A tyrosine on a helix of CGG triplet repeat-binding protein 1 from Trichinella sat at the heart of this site, with the starting nanobody gathered around its ring. The effects reported here come from predicted structures, not measurements, and real binding may differ.

Target, possibly a single domain: MPKVKSKPSKKLIDLVNEYGSDILSTDNTVLFCKACGKTINHEKKYFVYQHLQTAKHKSATEKMKTEISDRTMHGIH

Starting nanobody: QVQLQESGGGLVQPGGSLRLSCAASGDFSSINDVGWYRQAPGHQRELVAVKYSGGETDYTESVKGRFTISRDNARKMVYLQMNSLKPEDTAVYYCNAFRRWRRGGLTRFYTYWGQGTQVTVSS

The predicted pose of the binder on its target:
Amino acid sequence: MPKVKSKPSKKLIDLVNEYGSDILSTDNTVLFCKACGKTINHEKKYFVYQHLQTAKHKSATEKMKTEISDRTMHGIH
Amino acid sequence: QVQLQESGGGLVQPGGSLRLSCAASGDFSSINDVGWYRQAPGHQRELVAVKYSGGETDYTESVKGRFTISRDNARKMVYLQMNSLKPEDTAVYYCNAFRRWRRGGLTRFYTYWGQGTQVTVSS
């Protein structure tokens, strides 16, 4: 079967690396936001950029950071 | 921390041009992506243009080919050149900065906004 499509897995992996694997993940076909628990439209990069700036995403990441920070920072004092 | 202040807005005839400027103060070198949003009365704030840290740019479809975003790190400036302006471009324009910070597998995002500058395109 001839290859007529680009390799979207590299683009998706690049997005995960750029924005952090603690926030985004991919199975090489969809881009998933772990903080919001949903897939993100990645047809254009700016759709990802816009999602990351929404109030819902910001709130979701703050809750996630607080939970992780509490676990890692606990026990110093 | 970064503070942003826009300038260059005003009244212009259809088909005219304006250049918006955004002056940054503070740690501009920490900013990954810069952008411009706009908001017309009764509408949600919408993305107009973004310039990513790698130099790639994106534009909303309605401004493609007419608007150009640029960034000058030495002067701590972000620009939006707006050509072939239409009445539909009338809005308050906001400079936007986006910082990604990562340590120990944790990622934090910081978003900064200017106060806005009015652009009015009327015949």
């Amino acid at each position: 079967m001839p290859k007529v499509k680009s390799k979207p897995s590299k683009k998706l992996i690049d997005l995960v690396n750029e924005y952090g694997s603690d926030i985004l993940s991919t199975d090489n076909t969809v881009l998933f936001c772990k903080a919001c628990g949903k897939t993100i439209n990645h047809e254009k990069k700016y759709f990802v950029y816009q999602h990351l700036q929404t109030a819902k995403h910001k709130s979701a990441t703050e809750k996630m950071k607080t939970e992780i920070s509490d676990r890692t920072m606990h026990g110093i004092h | 921390q970064v503070q942003l202040q826009e300038s260059g807005g005003g009244l212009v005839q259809p088909g005219g041009s304006l250049r918006l400027s955004c002056a940054a103060s503070g740690d501009f070198s920490s900013i990954n992506d810069v952008g411009w949003y706009r908001q017309a009365p009764g509408h949600q704030r919408e993305l107009v243009a973004v310039k990513y840290s790698g130099g790639e740019t994106d534009y909303t479809e309605s401004v493609k080919g007419r608007f150009t975003i640029s960034r000058d790190n030495a002067r701590k400036m972000v620009y939006l050149q707006m050509n072939s302006l239409k009445p539909e471009d009338t809005a308050v324009y906001y400079c936007n900065a986006f910082r990604r910070w990562r340590r120990g597998g944790l990622t934090r995002f910081y978003t900064y906004w200017g106060q806005g500058t009015q652009v009015t395109v009327s015949s």

Numbering runs sequentially along each chain, without an antibody scheme. The central tyrosine, the target's Tyr49, met binder residues from all three CDRs and the framework. Each variant was made from the current lead and compared with it.

## Variant 1: D58Y and L106F

D58Y with L106F ranked worse. Binder Asp58 in CDR2 had hydrogen-bonded to the backbone of target Tyr46, and Leu106 in CDR3 had rested on target Ile68. The variant could not be placed reliably, so crowding by either new ring remained a guess.

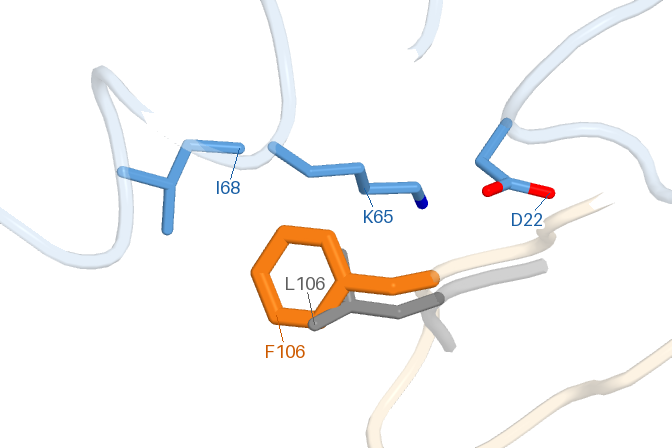
L106F near target Asp22, Lys65 and Ile68, with the old side chain gray, the new one orange and target residues blue. The close-ups each come from a single predicted structure, whose polar contacts are dashed; only those that persist from model to model count as bonds in the text.

## Variant 2: R102S

R102S left the ranking about level, and the lead stood. Arg102 in CDR3 had hydrogen-bonded to the target backbone at Asn17 and Glu18, whereas serine made no lasting contact. Those bonds apparently contributed little.

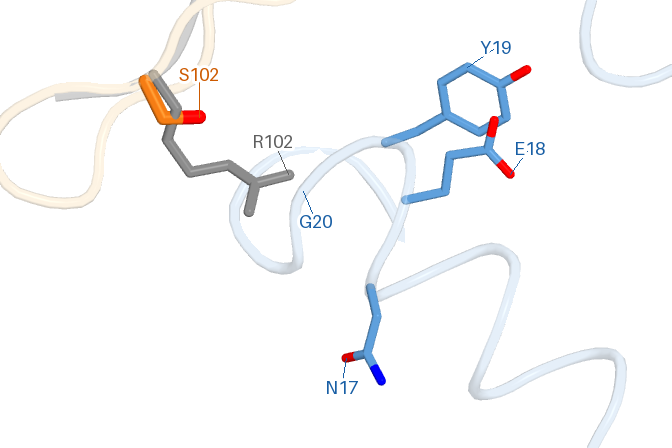
R102S beside target Asn17, Glu18 and Tyr19.

## Variant 3: R100N

R100N ranked much the same and was not kept. Asparagine at this CDR3 position preserved the hydrogen bond to the target's Glu18 backbone but lost the salt bridge and the packing on Glu18 and Tyr19. Positive charge seemed dispensable here.

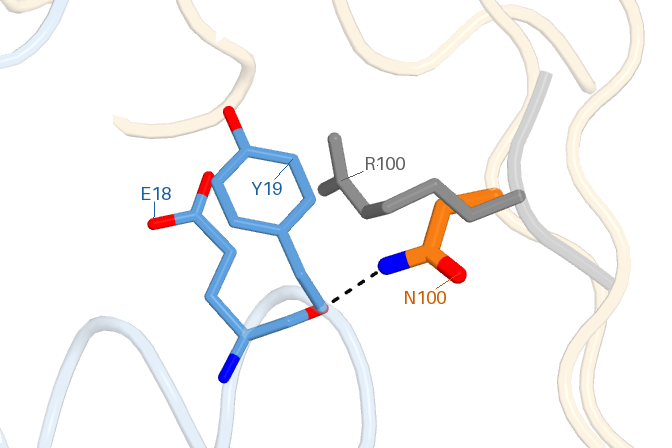
R100N beside target Glu18 and Tyr19.

## Variant 4: V50Y and L106F

Together, V50Y and L106F were predicted to weaken binding. Val50 in CDR2 had lain against target Tyr49, where a large ring might not fit. No dependable pose emerged, however, and L106F, shared with variant 1, could equally have been responsible.

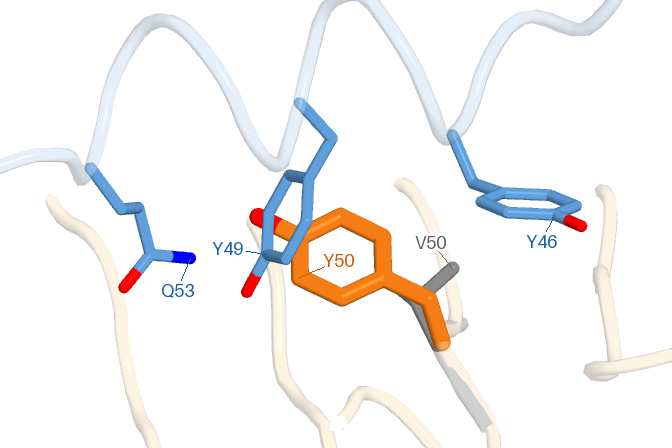
V50Y near target Tyr46, Tyr49 and Gln53, with the variant laid onto the earlier pose.

## Variant 5: Y52E

Y52E ranked worse. Tyr52 in CDR2 had packed on the target's Lys45 and Tyr49 and hydrogen-bonded to the Tyr46 backbone. Glutamate left the binding mode uncertain, suggesting that a charge suited to the nearby lysine could not replace the ring's flat surface.

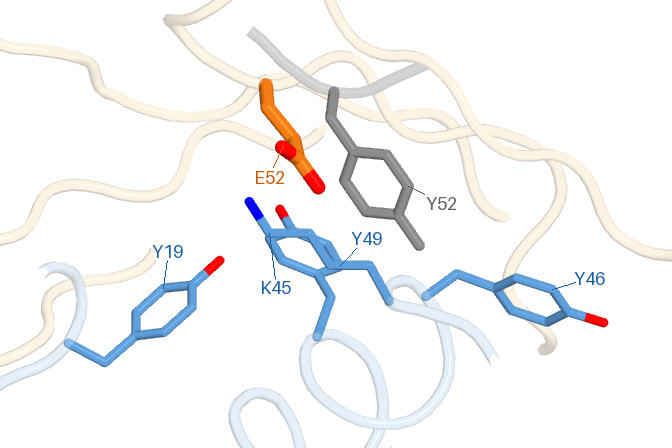
Y52E among target Lys45, Tyr46 and Tyr49.

## Variant 6: D33T and G35E

The CDR1 pair D33T and G35E was predicted to weaken binding. Binder Asp33 had packed on target Tyr49, close to the like charge of Glu18, while Gly35 only grazed Tyr49. Any relief from repulsion may have been outweighed by burying a glutamate, but no trustworthy pose was available to check this.

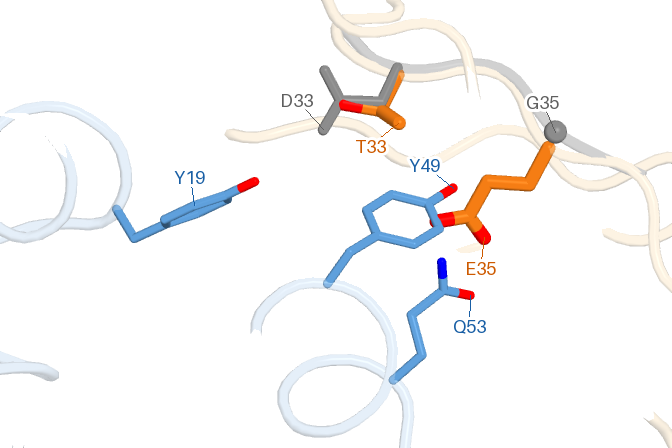
D33T and G35E near target Tyr19, Tyr49 and Gln53, with the variant laid onto the earlier pose.

## Variant 7: Y52F and R100Y

Y52F with R100Y ranked better and became the current lead. Phe52 still packed on target Lys45 and Tyr49, giving up the hydroxyl and its bond to Tyr46. Tyr100 lost the salt bridge but hydrogen-bonded to target Glu18 and packed on Glu18 and Tyr19. The binder's framework Leu47 also gained a backbone hydrogen bond to Tyr46. Aromatic packing seemed to suit both sites, although neither change was tested alone.

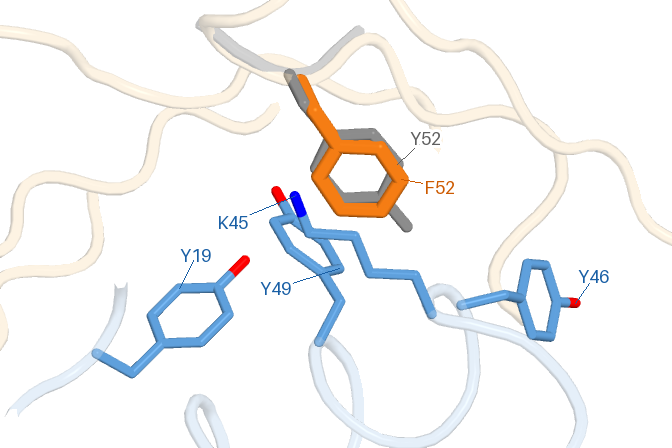
Y52F among target Lys45, Tyr46 and Tyr49.

## Variant 8: T107R

T107R ranked far worse. Thr107 in CDR3 had hydrogen-bonded to target Asp22 through both backbone and side chain. Although arginine could complement that acid, the variant found no convincing pose. The short threonine probably held the loop in a geometry that a long side chain could not.

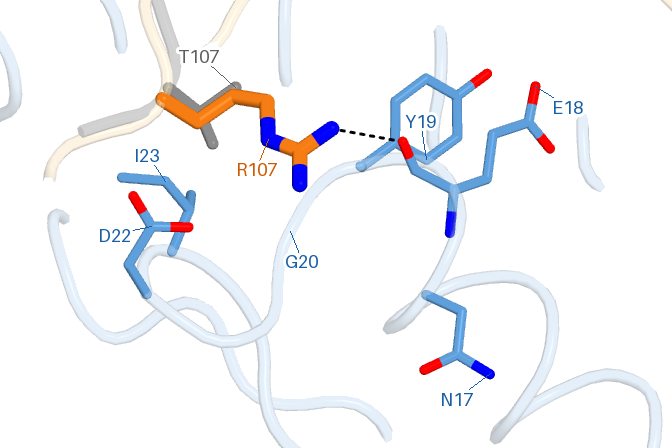
T107R near target Gly20, Asp22 and Ile23.

## Variant 9: G35M and N96S

A large predicted weakening of binding followed G35M with N96S. Asn96 in CDR3 had bridged the target's Tyr49 and Gln53 with hydrogen bonds. Serine may have been too short for this, or methionine too bulky for Gly35's space beside Tyr49. The unresolved pose could not separate these explanations.

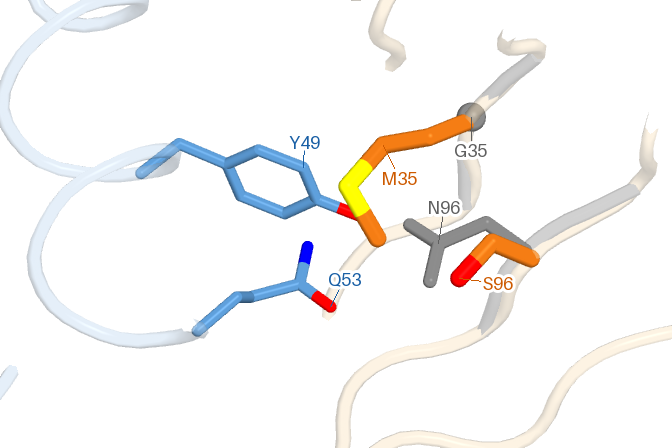
N96S and G35M near target Tyr49 and Gln53, with the variant laid onto the earlier pose.

## Variant 10: F109Y

F109Y was predicted to strengthen binding and was carried forward. Phe109 in CDR3 had nestled among target Ile23, Leu52, His57 and Thr61. Tyrosine kept these contacts except Leu52 and added a hydrogen bond to the target's Tyr19 backbone. Its hydroxyl plausibly anchored a ring that already fitted.

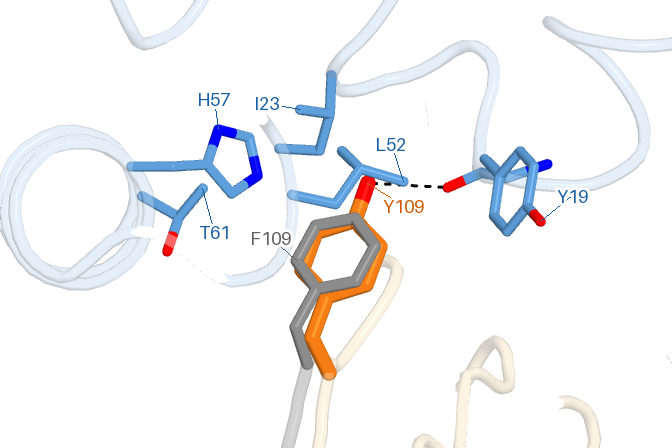
F109Y among target Tyr19, Ile23, Leu52, His57 and Thr61.

## Variant 11: R103I and Y110E

With R103I and Y110E the design ranked better, giving a new lead. Neither CDR3 position touched the target consistently, before or after. Elsewhere, binder Tyr37 gained packing on target Gln53, and binder Arg108 on Lys65. An indirect effect on loop shape or charge was possible, but the contacts did not establish one.

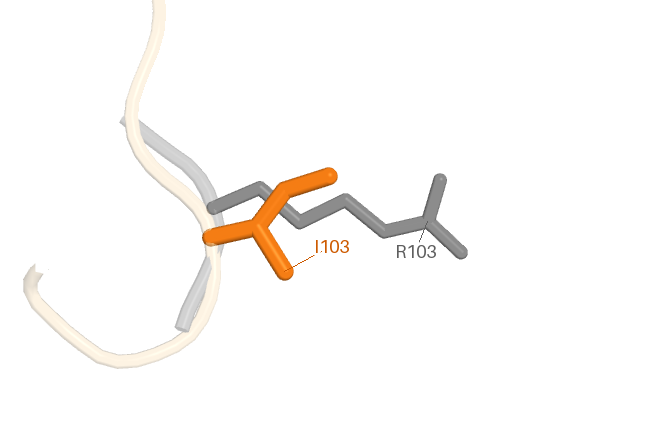
R103I, with no target residue close enough to draw.

## Variant 12: D58W and G105H

D58W with G105H ranked worse. In the lead, binder Asp58 lay against target Lys44 and Tyr46, and tryptophan retained only Tyr46. His105 in CDR3, like the glycine before it, merely brushed target Asp22. Removing an acid beside a lysine was a plausible cost, though it was not isolated.

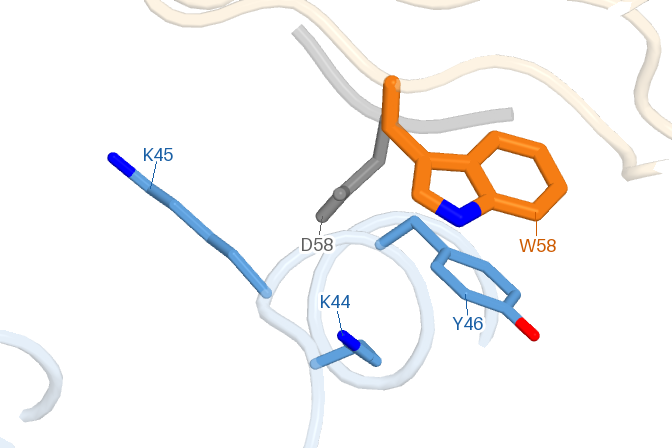
D58W beside target Lys44, Lys45 and Tyr46.

## Variant 13: F52Y and Y109F

Reverting through F52Y and Y109F ranked far worse. The binder moved to a different pose: Tyr52 met target Lys38 and Thr39 instead of Lys45 and Tyr49, while Phe109 left its pocket for target Ser25 and Phe32. Both residues had supported the original pose in the starting design, so their effect apparently depended on the other accumulated changes.

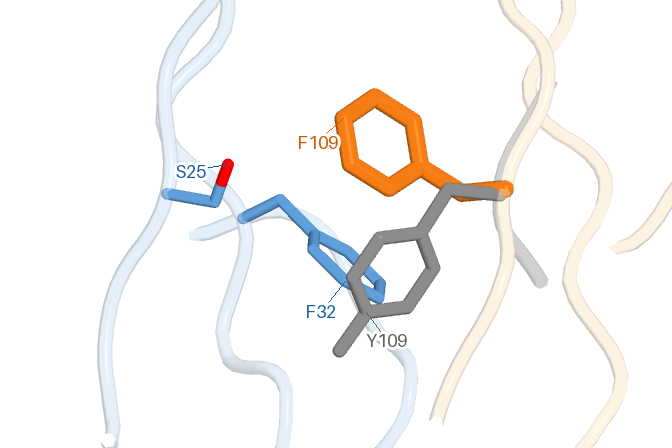
Y109F near target Ser25 and Phe32, with the old binder laid onto the new pose.

## Variant 14: D33I and D58S

D33I plus D58S was predicted to weaken binding greatly. Ile33 packed on target Tyr19 and Tyr49 and removed the repulsion with Glu18, but lost the hydrogen bond that Asp33 made to Tyr19 in the lead. Ser58 lost target Lys44 and scarcely reached Tyr46. Either aspartate may have been worth more than the added hydrophobic contact.

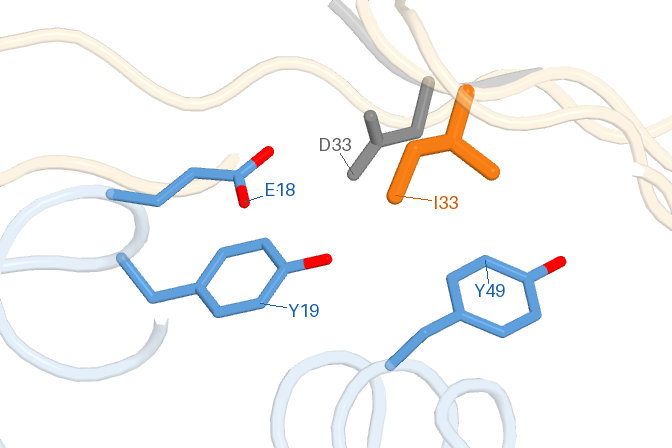
D33I beside target Glu18, Tyr19 and Tyr49.

## Variant 15: Y59G

Y59G ranked better and took over as the current lead. Tyr59 in CDR2 had only skimmed target Lys44 and Tyr46, and glycine remained marginal. Binder Tyr37 shifted from target Gln53 to Tyr49, Phe52 gained Tyr46, and Tyr109 regained Leu52. Glycine may have let CDR2 settle differently, but the same shifts appeared in variant 14, so they did not explain the gain.

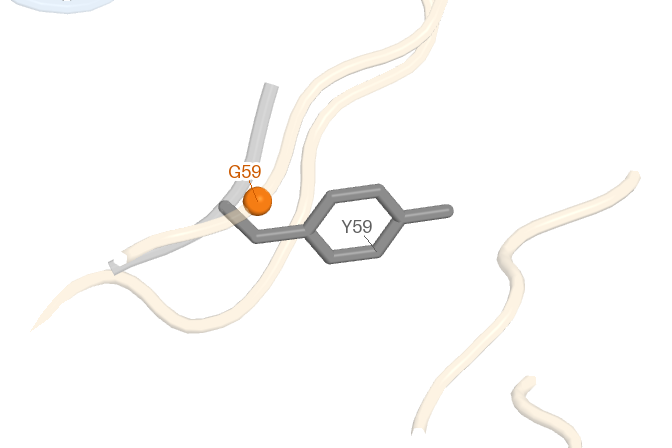
Y59G, with no target residue near enough to show.

## Variant 16: D33I and Y109L

Combining D33I and Y109L ranked worse. Ile33 again traded the hydrogen bond to target Tyr19 for packing. Leu109 kept target Ile23 but lost Leu52, His57, Thr61 and the bond to the Tyr19 backbone. Leucine probably underfilled the pocket, although D33I may have shared the cost.

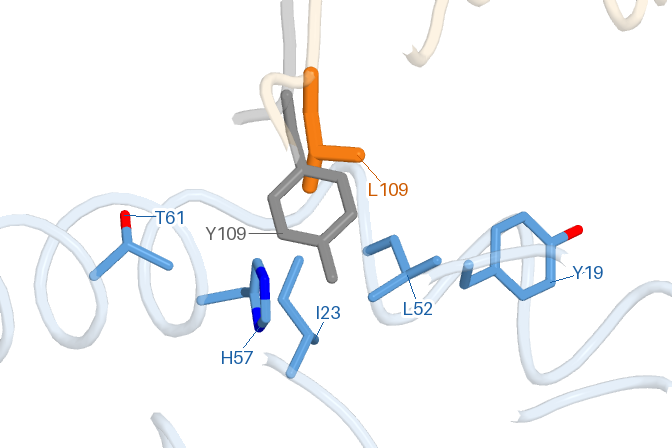
Y109L among target Tyr19, Ile23, Leu52, His57 and Thr61.

## The resulting design

Variant 15 was the best overall, carrying Y52F, Y59G, R100Y, R103I, F109Y and Y110E. It ranked far better than the start, with a confidently predicted interface.

Final nanobody: QVQLQESGGGLVQPGGSLRLSCAASGDFSSINDVGWYRQAPGHQRELVAVKFSGGETDGTESVKGRFTISRDNARKMVYLQMNSLKPEDTAVYYCNAFRYWRIGGLTRYETYWGQGTQVTVSS

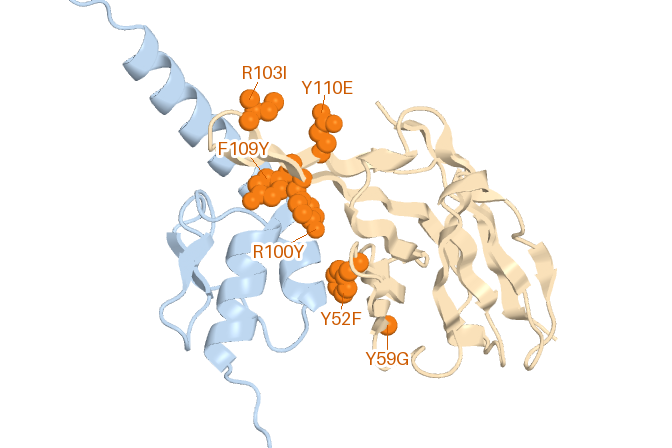
The final complex, with the target pale blue, the binder pale orange and the side chains that differ from the start as orange spheres.

## What the target wants

The predictions favored an aromatic, largely nonpolar surround for target Tyr49, supplied by binder Tyr37, Val50, Phe52 and Phe98, with Asn96 hydrogen-bonding to Tyr49 and Gln53. In CDR3 they favored tyrosine at 109, filling the target's Ile23, Leu52, His57 and Thr61 pocket while bonding to the Tyr19 backbone, and a short polar threonine at 107 for target Asp22. Binder Tyr100 suited target Glu18 and Tyr19, and positive charge seemed unnecessary at either 100 or 102. Glycine was favored at 59, as was the Ile103 and Glu110 pair, for unclear reasons.

On weaker evidence from paired changes, the predictions favored keeping binder Asp33 by target Tyr19 and Asp58 by target Lys44 and Tyr46, and avoiding added bulk at 35, 50 and 106 or leucine at 109. The clearest single changes to avoid were glutamate at 52 and arginine at 107.